# Side-chain changes in an antibody Fv modelled against a PadR regulator

The starting design is an antibody Fv set against a PadR family transcriptional regulator from Halosegnis longus. All structures and outcomes here are computed predictions, and none has been confirmed by experiment.

Target: MTAPADTELTRFQLHLLATVADTPAKGTAIQTQLETQYGSLGHARIYQNLDSLVEAGYVEKRPLDGRTNQYRLTDAGHEILAQEASFLIRYTTLEHPSEATRDDAADS

Starting design: VH: QVQLVQSGAELKKPGSSVKVSCKASGYDFTSKWMNWVKQAPGQGLEWIGRIYPAWDDTHYNQDFKDKATLTVDKSTNTAYMELSSLRSEDTAVYYCARQVFLVLDDWGQGTLVTVSS VL: DIQMTQSPSTLSASVGDRVTITCKASENVDVHPSWYQQKPGKAPKLLIYGAKLLQTGVPSRFSGSGSGTDFTLTISSLQPDDFATYYCGQAYHKNPTFGQGTKVEVK

Here is the predicted structure of the unmutated complex.
């Protein structure tokens, strides 16, 4: 699989997928978590994109109660998230933790 | 702070069974896979299986599918592993470990199970 | 299952030495292996994930590298606290699996 973000997932869908990976839960919990990064988001945007990820086979859902669903990554969802993460990991340089001398350090 | 506290050491006879507990705190127990890992004396780490508490989904290493049974009690945030038909090669330290994405990031202190011959 | 093979099995070193441990996977595991430290009577402790990312609280003398099938853990200047057994592991594909371990002991 090549760089999947440019062919199958939008950036928003990738971030939503990662949020589900970290907090597999009901949609309101996922929305709350994603809003720490995005600010206020519309209910429709969250659930339309969760449904798109379910349809694509990256997320599975099960009824939690009569009004809510619980979401979790499928194996395919883990795979595509892992491949997106690997691109970033390959090009990340670990920075030395010495914050006291950061003004003199090269940008990283 | 994530903590995984396991039950104490067990001394068992061949043919019996044992149930090891792992009590979780500091995170949402139902939303993370809980793994179990065996370390026989002087040996490395061998994955037994994992359970997803919210759905009671289990995945087992084929080598342990007839040995280990994984369950949870969501009301007490406790994972359990039962080992059946104990034999001397089941003597080991058993760990529970929380999984976040592709990583076993927090581990219990281990439970020594000794099966006397 | 994906076999993880570490080298060497045992390594004698002195404080201040540069220590290098290798891990080879039988199949492509991309950049997703982790490294763990274990001291006698203690649980494994996560040091590195994503092949090279330090877990919070891990000293910067630890570093990791590699991708695909070949991975390396390096301790740039061994400290007394670093005498332990080290494991690579992967939970990316198939059953999670671990290397057989590398014991780093006093020379």
């Amino acid at each position: 699989m090549t760089a999947p973000a440019d062919t199958e997932l939008t950036r928003f869908q990738l971030h939503l997928l990662a949020t589900v990976a970290d907090t597999p839960a009901k949609g309101t919990a996922i929305q709350t978590q994603l809003e720490t990064q995005y600010g206020s988001l519309g209910h429709a945007r969250i659930y339309q994109n969760l449904d798109s990820l379910v349809e694509a086979g990256y997320v599975e859902k099960r009824p939690l109660d009569g009004r809510t669903n619980q979401y979790r990554l499928t194996d395919a969802g883990h795979e595509i998230l892992a491949q997106e993460a690997s691109f970033l990991i390959r090009y990340t340089t670990l920075e030395h933790p010495s914050e006291a001398t950061r003004d003199d350090a090269a940008d990283s | 702070q994530v903590q995984l506290v396991q039950s104490g050491a067990e001394l068992k006879k061949p043919g019996s069974s044992v149930k090891v507990s792992c009590k979780a705190s500091g995170y949402d127990f139902t939303s993370k896979w809980m793994n179990w890992v065996k370390q026989a004396p002087g040996q490395g780490l061998e994955w037994i299986g994992r359970i997803y508490p919210a759905w009671d989904d289990t995945h087992y290493n084929q080598d342990f599918k007839d040995k280990a049974t994984l369950t949870v009690d969501k009301s007490t945030n406790t994972a359990y592993m039962e080992l059946s038909s104990l034999r001397s090669e089941d003597t080991a330290v058993y760990y529970c470990a929380r999984q976040v994405f592709l990583v076993l990031d927090d581990w219990g202190q281990g439970t020594l199970v000794t099966v006397s011959s | 299952d994906i076999q993880m093979t570490q080298s060497p099995s045992t390594l004698s070193a002195s404080v201040g030495d540069r220590v290098t441990i290798t891990c080879k996977a039988s199949e492509n595991v991309d950049v997703h292996p982790s490294w763990y430290q274990q001291k006698p009577g203690k649980a494994p402790k996560l040091l590195i994930y994503g092949a090279k990312l330090l877990q919070t609280g891990v000293p910067s003398r630890f570093s990791g590298s590699g991708s695909g099938t070949d991975f390396t853990l390096t301790i740039s200047s061994l400290q007394p606290d670093d005498f332990a057994t080290y494991y690579c592991g992967q939970a990316y594909h198939k059953n999670p699996t671990f290397g057989q371990g590398t014991k780093v002991e006093v020379k």

Residues are numbered sequentially along each chain, without an antibody numbering scheme. Heavy-chain Ser31 and Lys32 meet the target loop at Asp22 and Pro24, while heavy-chain Tyr52, Trp55 and Asp57 cover the target strands around Arg62 and Arg72. Heavy-chain Phe101 and the light-chain loops lie along the target helix from His78 to Arg90.

Each mutant is built on, and compared with, the best design so far, called the reference.

## Heavy-chain Phe101→Asp

The Phe101→Asp mutant shows far poorer predicted binding. The phenyl ring rests against target His78, Leu81 and Ala82, whereas the aspartate mutant cannot be placed reliably. A carboxylate is costly to bury and probably suits this largely nonpolar patch poorly. The change is dropped.

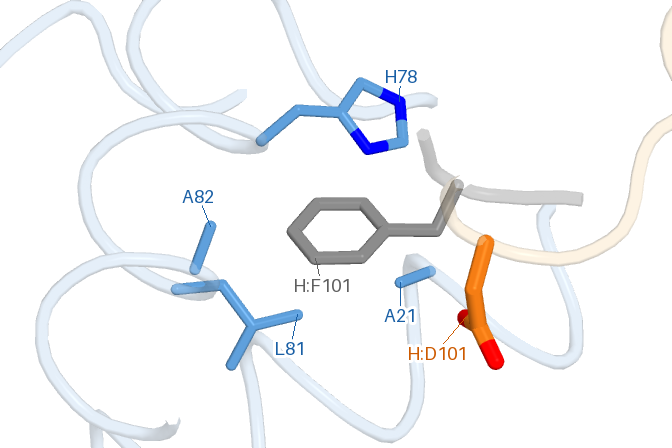
Heavy-chain Phe101→Asp near target His78, Leu81 and Ala82, with the old side chain gray, the new one orange and target residues blue. In every panel, a dashed line is a polar contact in that particular model; a bond that most other predictions lack is treated as absent in the text.

## Heavy-chain Asp57→Glu and light-chain Leu54→Gly

Together, these changes have little effect on predicted binding. Asp57 forms salt bridges with target Arg62 and Arg72, and in a shifted pose the longer glutamate retains only Arg72. Leu54 has no consistent contact, and its replacement merely grazes target Arg102. The reference stays.

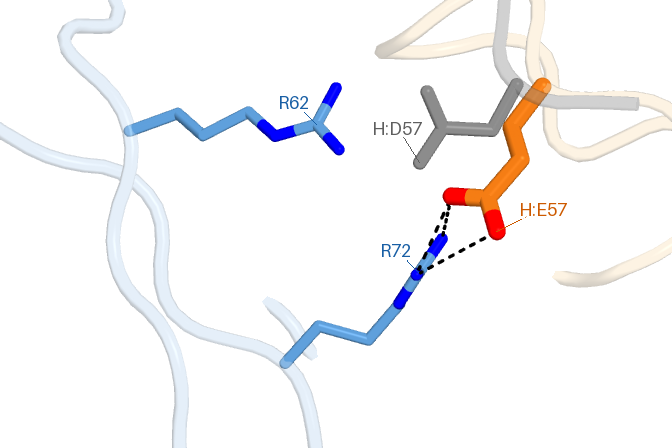
Heavy-chain Asp57→Glu beside target Arg62 and Arg72.

## Heavy-chain Tyr52→Phe and light-chain His32→Phe

Versus the reference, this mutant is predicted to be the stronger binder. Phe52 keeps the contact with target Arg72 and adds Pro24. Phe32 gives up a hydrogen bond to the backbone of target Ala82 but lies against Ala82, Ala85 and Ser86. The pose moves, and heavy-chain Asp57 loses target Arg62.

Both changes remove polar groups, so better nonpolar packing may explain the gain, though their shares are unknown. Both are kept.

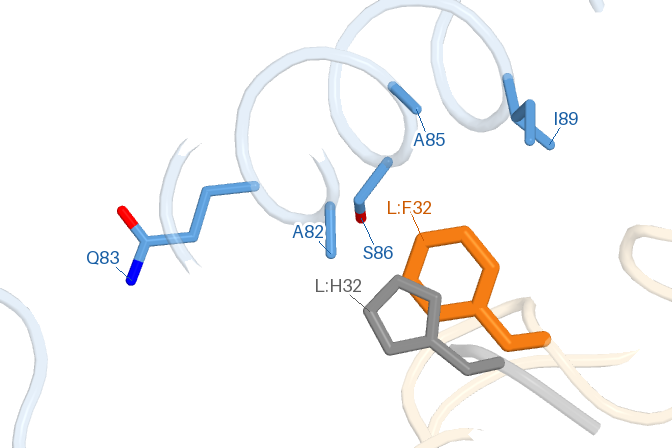
Light-chain His32→Phe beside target Ala82, Ala85 and Ser86.

## Heavy-chain Phe52→Asp and Trp55→Arg

Predicted affinity declines with this pair. Asp52 trades packing on target Pro24 and Arg72 for a salt bridge with Arg72. Trp55 spreads across target Glu60, Arg62, Gln70 and Arg72 and hydrogen-bonds to Gln70; arginine pairs with Glu60 but brings positive charge close to Arg62 and Arg72. As the pose shifts, heavy-chain Ser31 leaves target Pro24.

The new salt bridges apparently cannot offset the repulsion and lost ring packing. Neither change is kept.

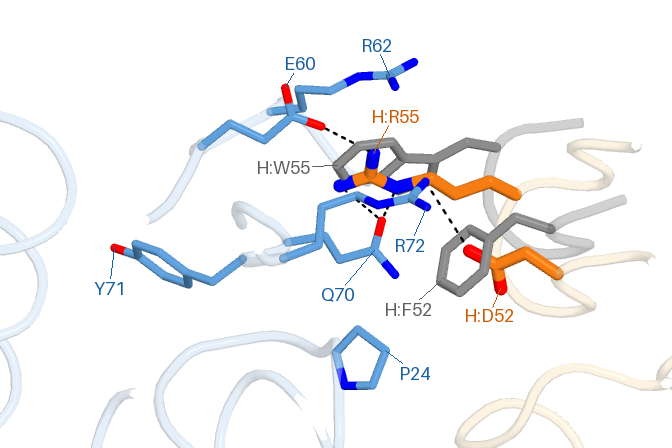
Heavy-chain Phe52→Asp and Trp55→Arg near target Glu60, Arg62, Gln70 and Arg72.

## Heavy-chain Ser31→Tyr and Ala54→Gly

The modelled complex with this mutant is tighter than with the reference. Serine reaches only target Pro24, while tyrosine covers Thr23, Pro24 and Ala25. Residue 54 just brushes target Gln70 before and after. The ring's wider coverage is a plausible cause, although glycine could contribute through backbone freedom. Both changes enter the reference.

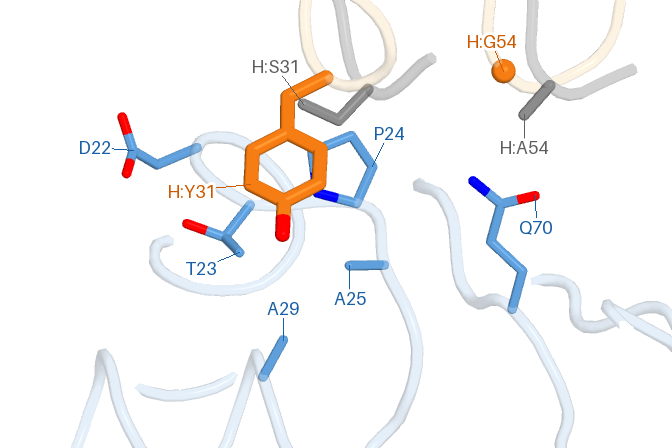
Heavy-chain Ser31→Tyr and Ala54→Gly near target Thr23, Pro24, Ala25 and Gln70.

## Heavy-chain Asp57→Glu and light-chain Leu53→Tyr

This mutant's predicted grip loosens greatly. Glu57 preserves the salt bridge with target Arg72, and Tyr53 adds target Leu94 to the existing Ile89 contact. Nearby, however, light-chain Val31 and Ser67 lose target Arg90, and light-chain Lys52 stops packing against Ile89.

Since Glu57 was tolerated in an earlier pairing, the bulky tyrosine is the likelier cause, perhaps by displacing its neighbors. Both changes are discarded.

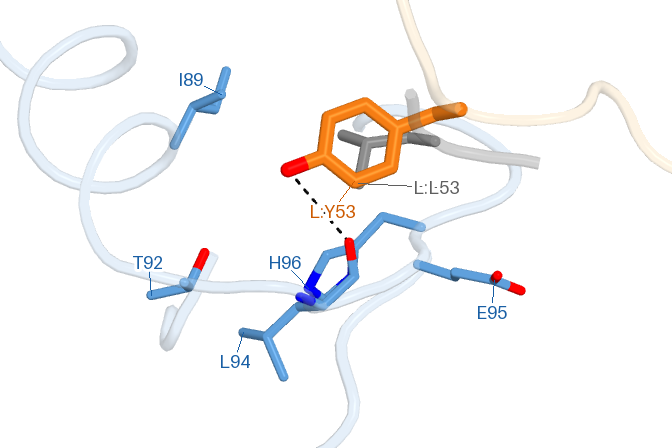
Light-chain Leu53→Tyr beside target Ile89 and Leu94.

## Heavy-chain Tyr31→Asn and Phe101→Arg

This mutant shows much weaker predicted binding and is set aside. The rings that covered target Thr23 to Ala25 and the patch around Leu81 are both gone, and no dependable pose emerges. Charge at heavy-chain position 101 again accompanies a steep loss, but asparagine may share the responsibility.

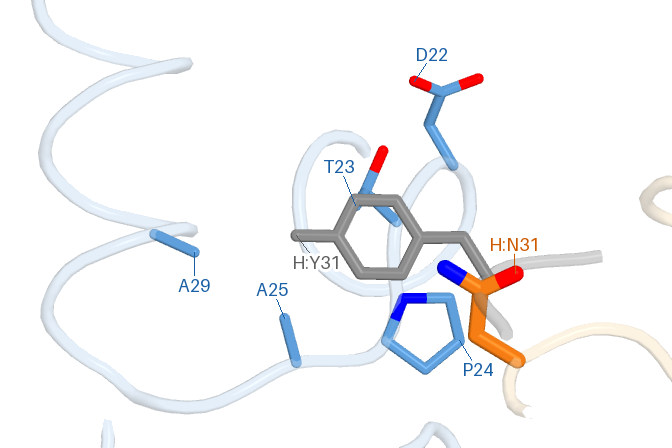
Heavy-chain Tyr31→Asn beside target Thr23, Pro24 and Ala25.

## Heavy-chain Phe52→Tyr and light-chain Phe32→His

Restoring these starting residues severely impairs predicted binding. Tyr52 touches target Pro24 and Arg72 just as phenylalanine does. His32 recovers the hydrogen bond to target Ala82 but loses Ala85. Elsewhere, heavy-chain Tyr31 gains contact with target Gln70, while heavy-chain Lys32 loses the salt bridge it makes to target Asp22 in the reference.

The result again favors the less polar pair without separating its members, and both phenylalanines stay.

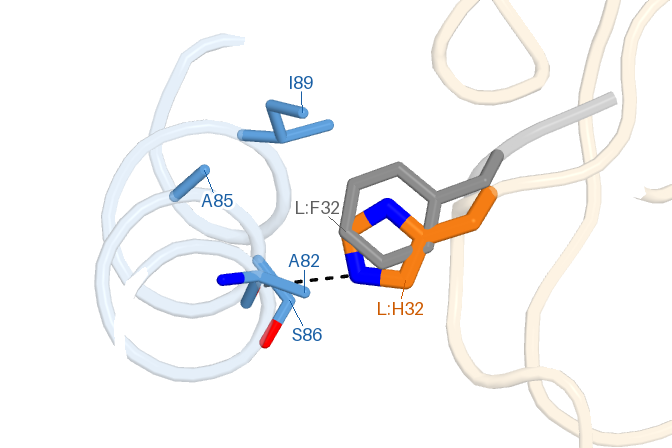
Light-chain Phe32→His beside target Ala82, Ala85 and Ser86.

## Heavy-chain Asp56→Asn and light-chain Gly50→Gln

Against the reference, this mutant is predicted to be by far the weaker binder. Residue 56 makes no lasting contact in either form, and residue 50 only skims target Ile89. Yet the pose shifts: heavy-chain Lys32 loses its salt bridge to target Asp22, and light-chain Val31 and Phe32 lose target Arg90 and Ala85, respectively.

The damage seems indirect, possibly because glutamine needs room that glycine leaves free. Neither change is retained.

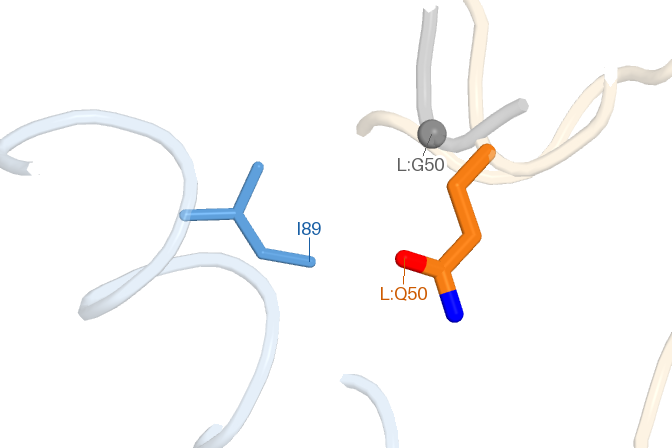
Light-chain Gly50→Gln beside target Ile89.

## Heavy-chain Tyr31→Phe and light-chain Leu53→Tyr

Expected affinity falls sharply, and the reference stands. Tyr31 and Leu53 contact the target's Pro24 loop and Ile89, respectively, but the mutant has no trustworthy pose to compare. Tyr53 has now appeared in two large losses, so this result cannot establish whether the Tyr31 hydroxyl matters.

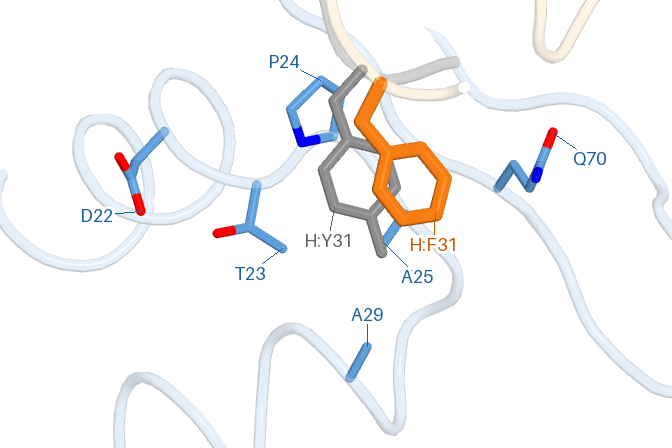
Heavy-chain Tyr31→Phe near target Thr23, Pro24 and Ala25.

## Heavy-chain Asp57→Thr and light-chain Asp30→Asn

This mutant is predicted to form a much looser complex and is dropped. Asp57 pairs with target Arg72, while Asp30 pairs with target Arg90 and hydrogen-bonds to Ser86. With both charges removed, the placement becomes uncertain. Neutral side chains cannot form those salt bridges, which suggests that at least one is important.

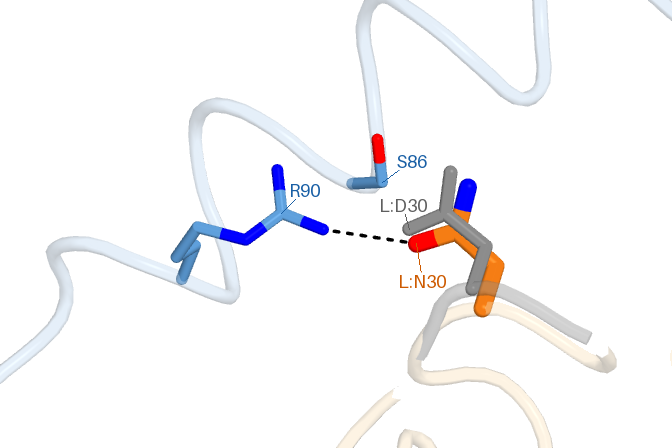
Light-chain Asp30→Asn beside target Ser86 and Arg90.

## Light-chain Val29→Ile and Thr56→Arg

The modelled grip tightens with these changes, and both are carried forward. Neither valine nor isoleucine at position 29 touches the target consistently, and Arg56 adds only a glancing contact with target His96. The contacts do not explain the gain. Loop support from isoleucine and attraction between arginine and the target's acidic tail are possibilities.

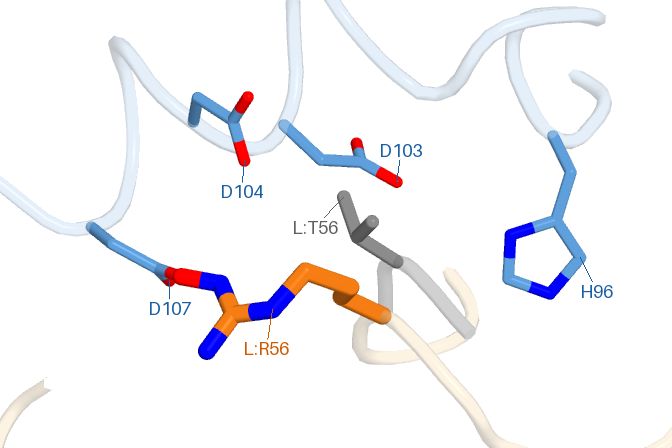
Light-chain Thr56→Arg with target His96, Asp103, Asp104 and Asp107.

## Light-chain Asp30→Trp

The Asp30→Trp mutant shows far poorer predicted binding. Tryptophan leans on target Gln83 but forfeits the hydrogen bond to Ser86 and the salt bridge to Arg90. Light-chain Val31 also loses target Arg90, and light-chain Tyr92 and His93 lose their hydrogen bonds to target Glu79.

This single change suggests that a small acidic residue helps seat the light chain along the helix. Asp30 stays.

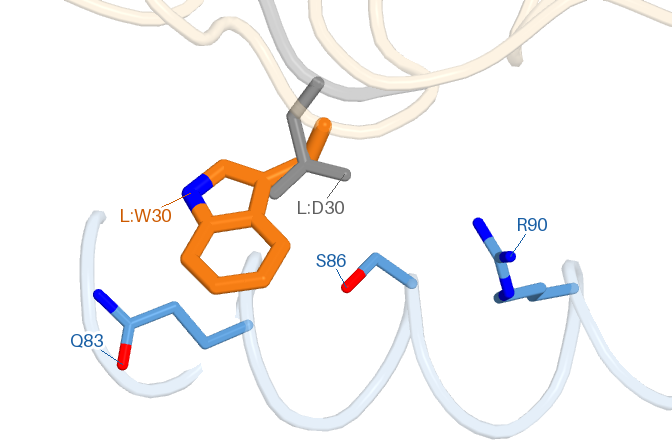
Light-chain Asp30→Trp near target Gln83, Ser86 and Arg90.

## Heavy-chain Tyr31→Ser and light-chain Arg56→Thr

Introduced together, these reversions weaken predicted binding. Serine keeps target Pro24 but loses Thr23 and Ala25, while residue 56 grazes target His96 either way. A new backbone hydrogen bond from heavy-chain Thr30 to target Gln70 does not rescue the mutant. Reduced loop coverage is a reasonable explanation, though the lost charge may also count. Tyr31 and Arg56 remain.

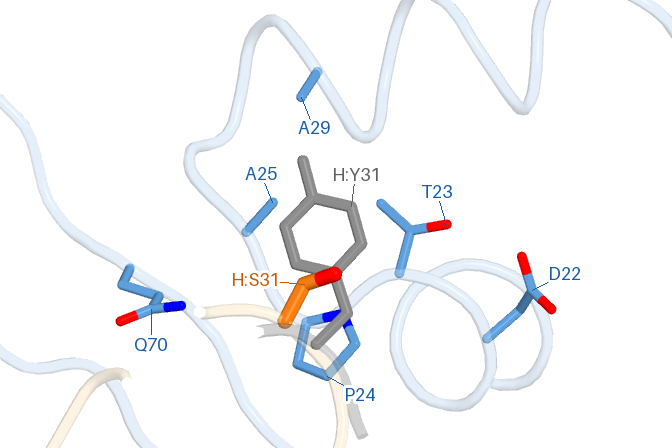
Heavy-chain Tyr31→Ser beside target Thr23, Pro24 and Ala25.

## Heavy-chain Lys32→Leu

Compared with the reference, Lys32→Leu is predicted to be the weaker binder. Lysine engages target Asp22 through both a salt bridge and a hydrogen bond to its backbone, whereas leucine hardly reaches it. Heavy-chain Thr30 again gains a backbone hydrogen bond to target Gln70, apparently too little to replace the charged amine. Lys32 is retained.

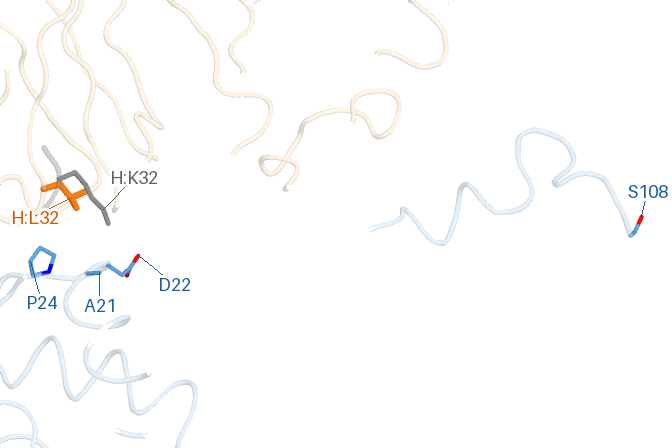
Heavy-chain Lys32→Leu near target Asp22 and Pro24.

## Heavy-chain Phe52→Leu

Predicted affinity improves with Phe52→Leu, which is kept. Leucine only brushes target Pro24 and Arg72, where phenylalanine packed against them. The pose shifts, however, and heavy-chain Trp55 exchanges its contact with target Glu60 for packing on Tyr71 and a hydrogen bond to the Pro24 backbone. A smaller nonpolar neighbor may let the tryptophan settle more favorably.

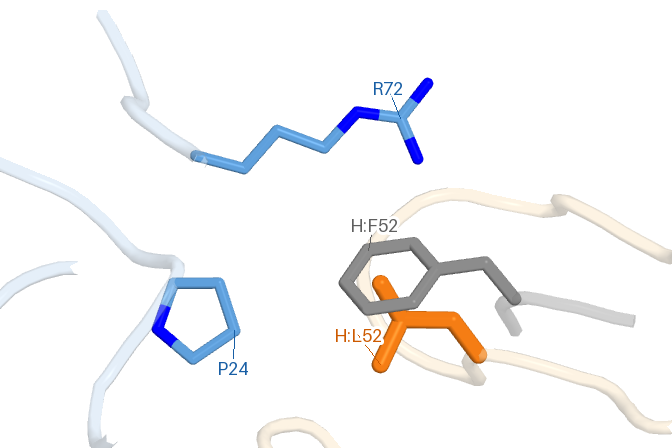
Heavy-chain Phe52→Leu beside target Pro24 and Arg72.

## The resulting design

The best design carries heavy-chain Ser31→Tyr, Tyr52→Leu and Ala54→Gly, with light-chain Val29→Ile, His32→Phe and Thr56→Arg. It is predicted to bind far better than the starting design, through a confidently modelled interface.

Final design: VH: QVQLVQSGAELKKPGSSVKVSCKASGYDFTYKWMNWVKQAPGQGLEWIGRILPGWDDTHYNQDFKDKATLTVDKSTNTAYMELSSLRSEDTAVYYCARQVFLVLDDWGQGTLVTVSS VL: DIQMTQSPSTLSASVGDRVTITCKASENIDVFPSWYQQKPGKAPKLLIYGAKLLQRGVPSRFSGSGSGTDFTLTISSLQPDDFATYYCGQAYHKNPTFGQGTKVEVK

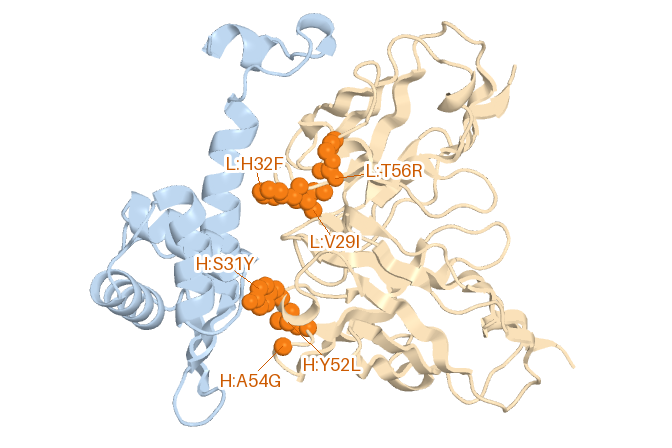
The whole final complex, with the target pale blue, the binder pale orange and side chains that differ from the start shown as orange spheres.

## What the target asks of a binder

Along the target helix, the predictions favor nonpolar packing flanked by polar contacts. Heavy-chain Phe101 covers target His78, Leu81 and Ala82, light-chain Phe32 covers target Ala82 to Ser86, and light-chain Val31 and Leu53 meet target Ile89. Light-chain Asp30 supplies a carboxylate for target Arg90. Light-chain Tyr92 and His93, which were never varied, hydrogen-bond to target Glu79.

At the target loop and strands, the predictions favor a positive heavy-chain Lys32 for target Asp22 and a broad ring at heavy-chain 31 over target Pro24. They also favor heavy-chain Trp55 across the strands, a modest nonpolar residue at heavy-chain 52, and an acid at heavy-chain 57 for target Arg72.

They disfavor charge at heavy-chain 101, a bulky neutral residue at light-chain 30 and leucine at heavy-chain 32. On the less certain evidence of paired changes, they also disfavor arginine at heavy-chain 55 and added bulk at light-chain 50 or 53.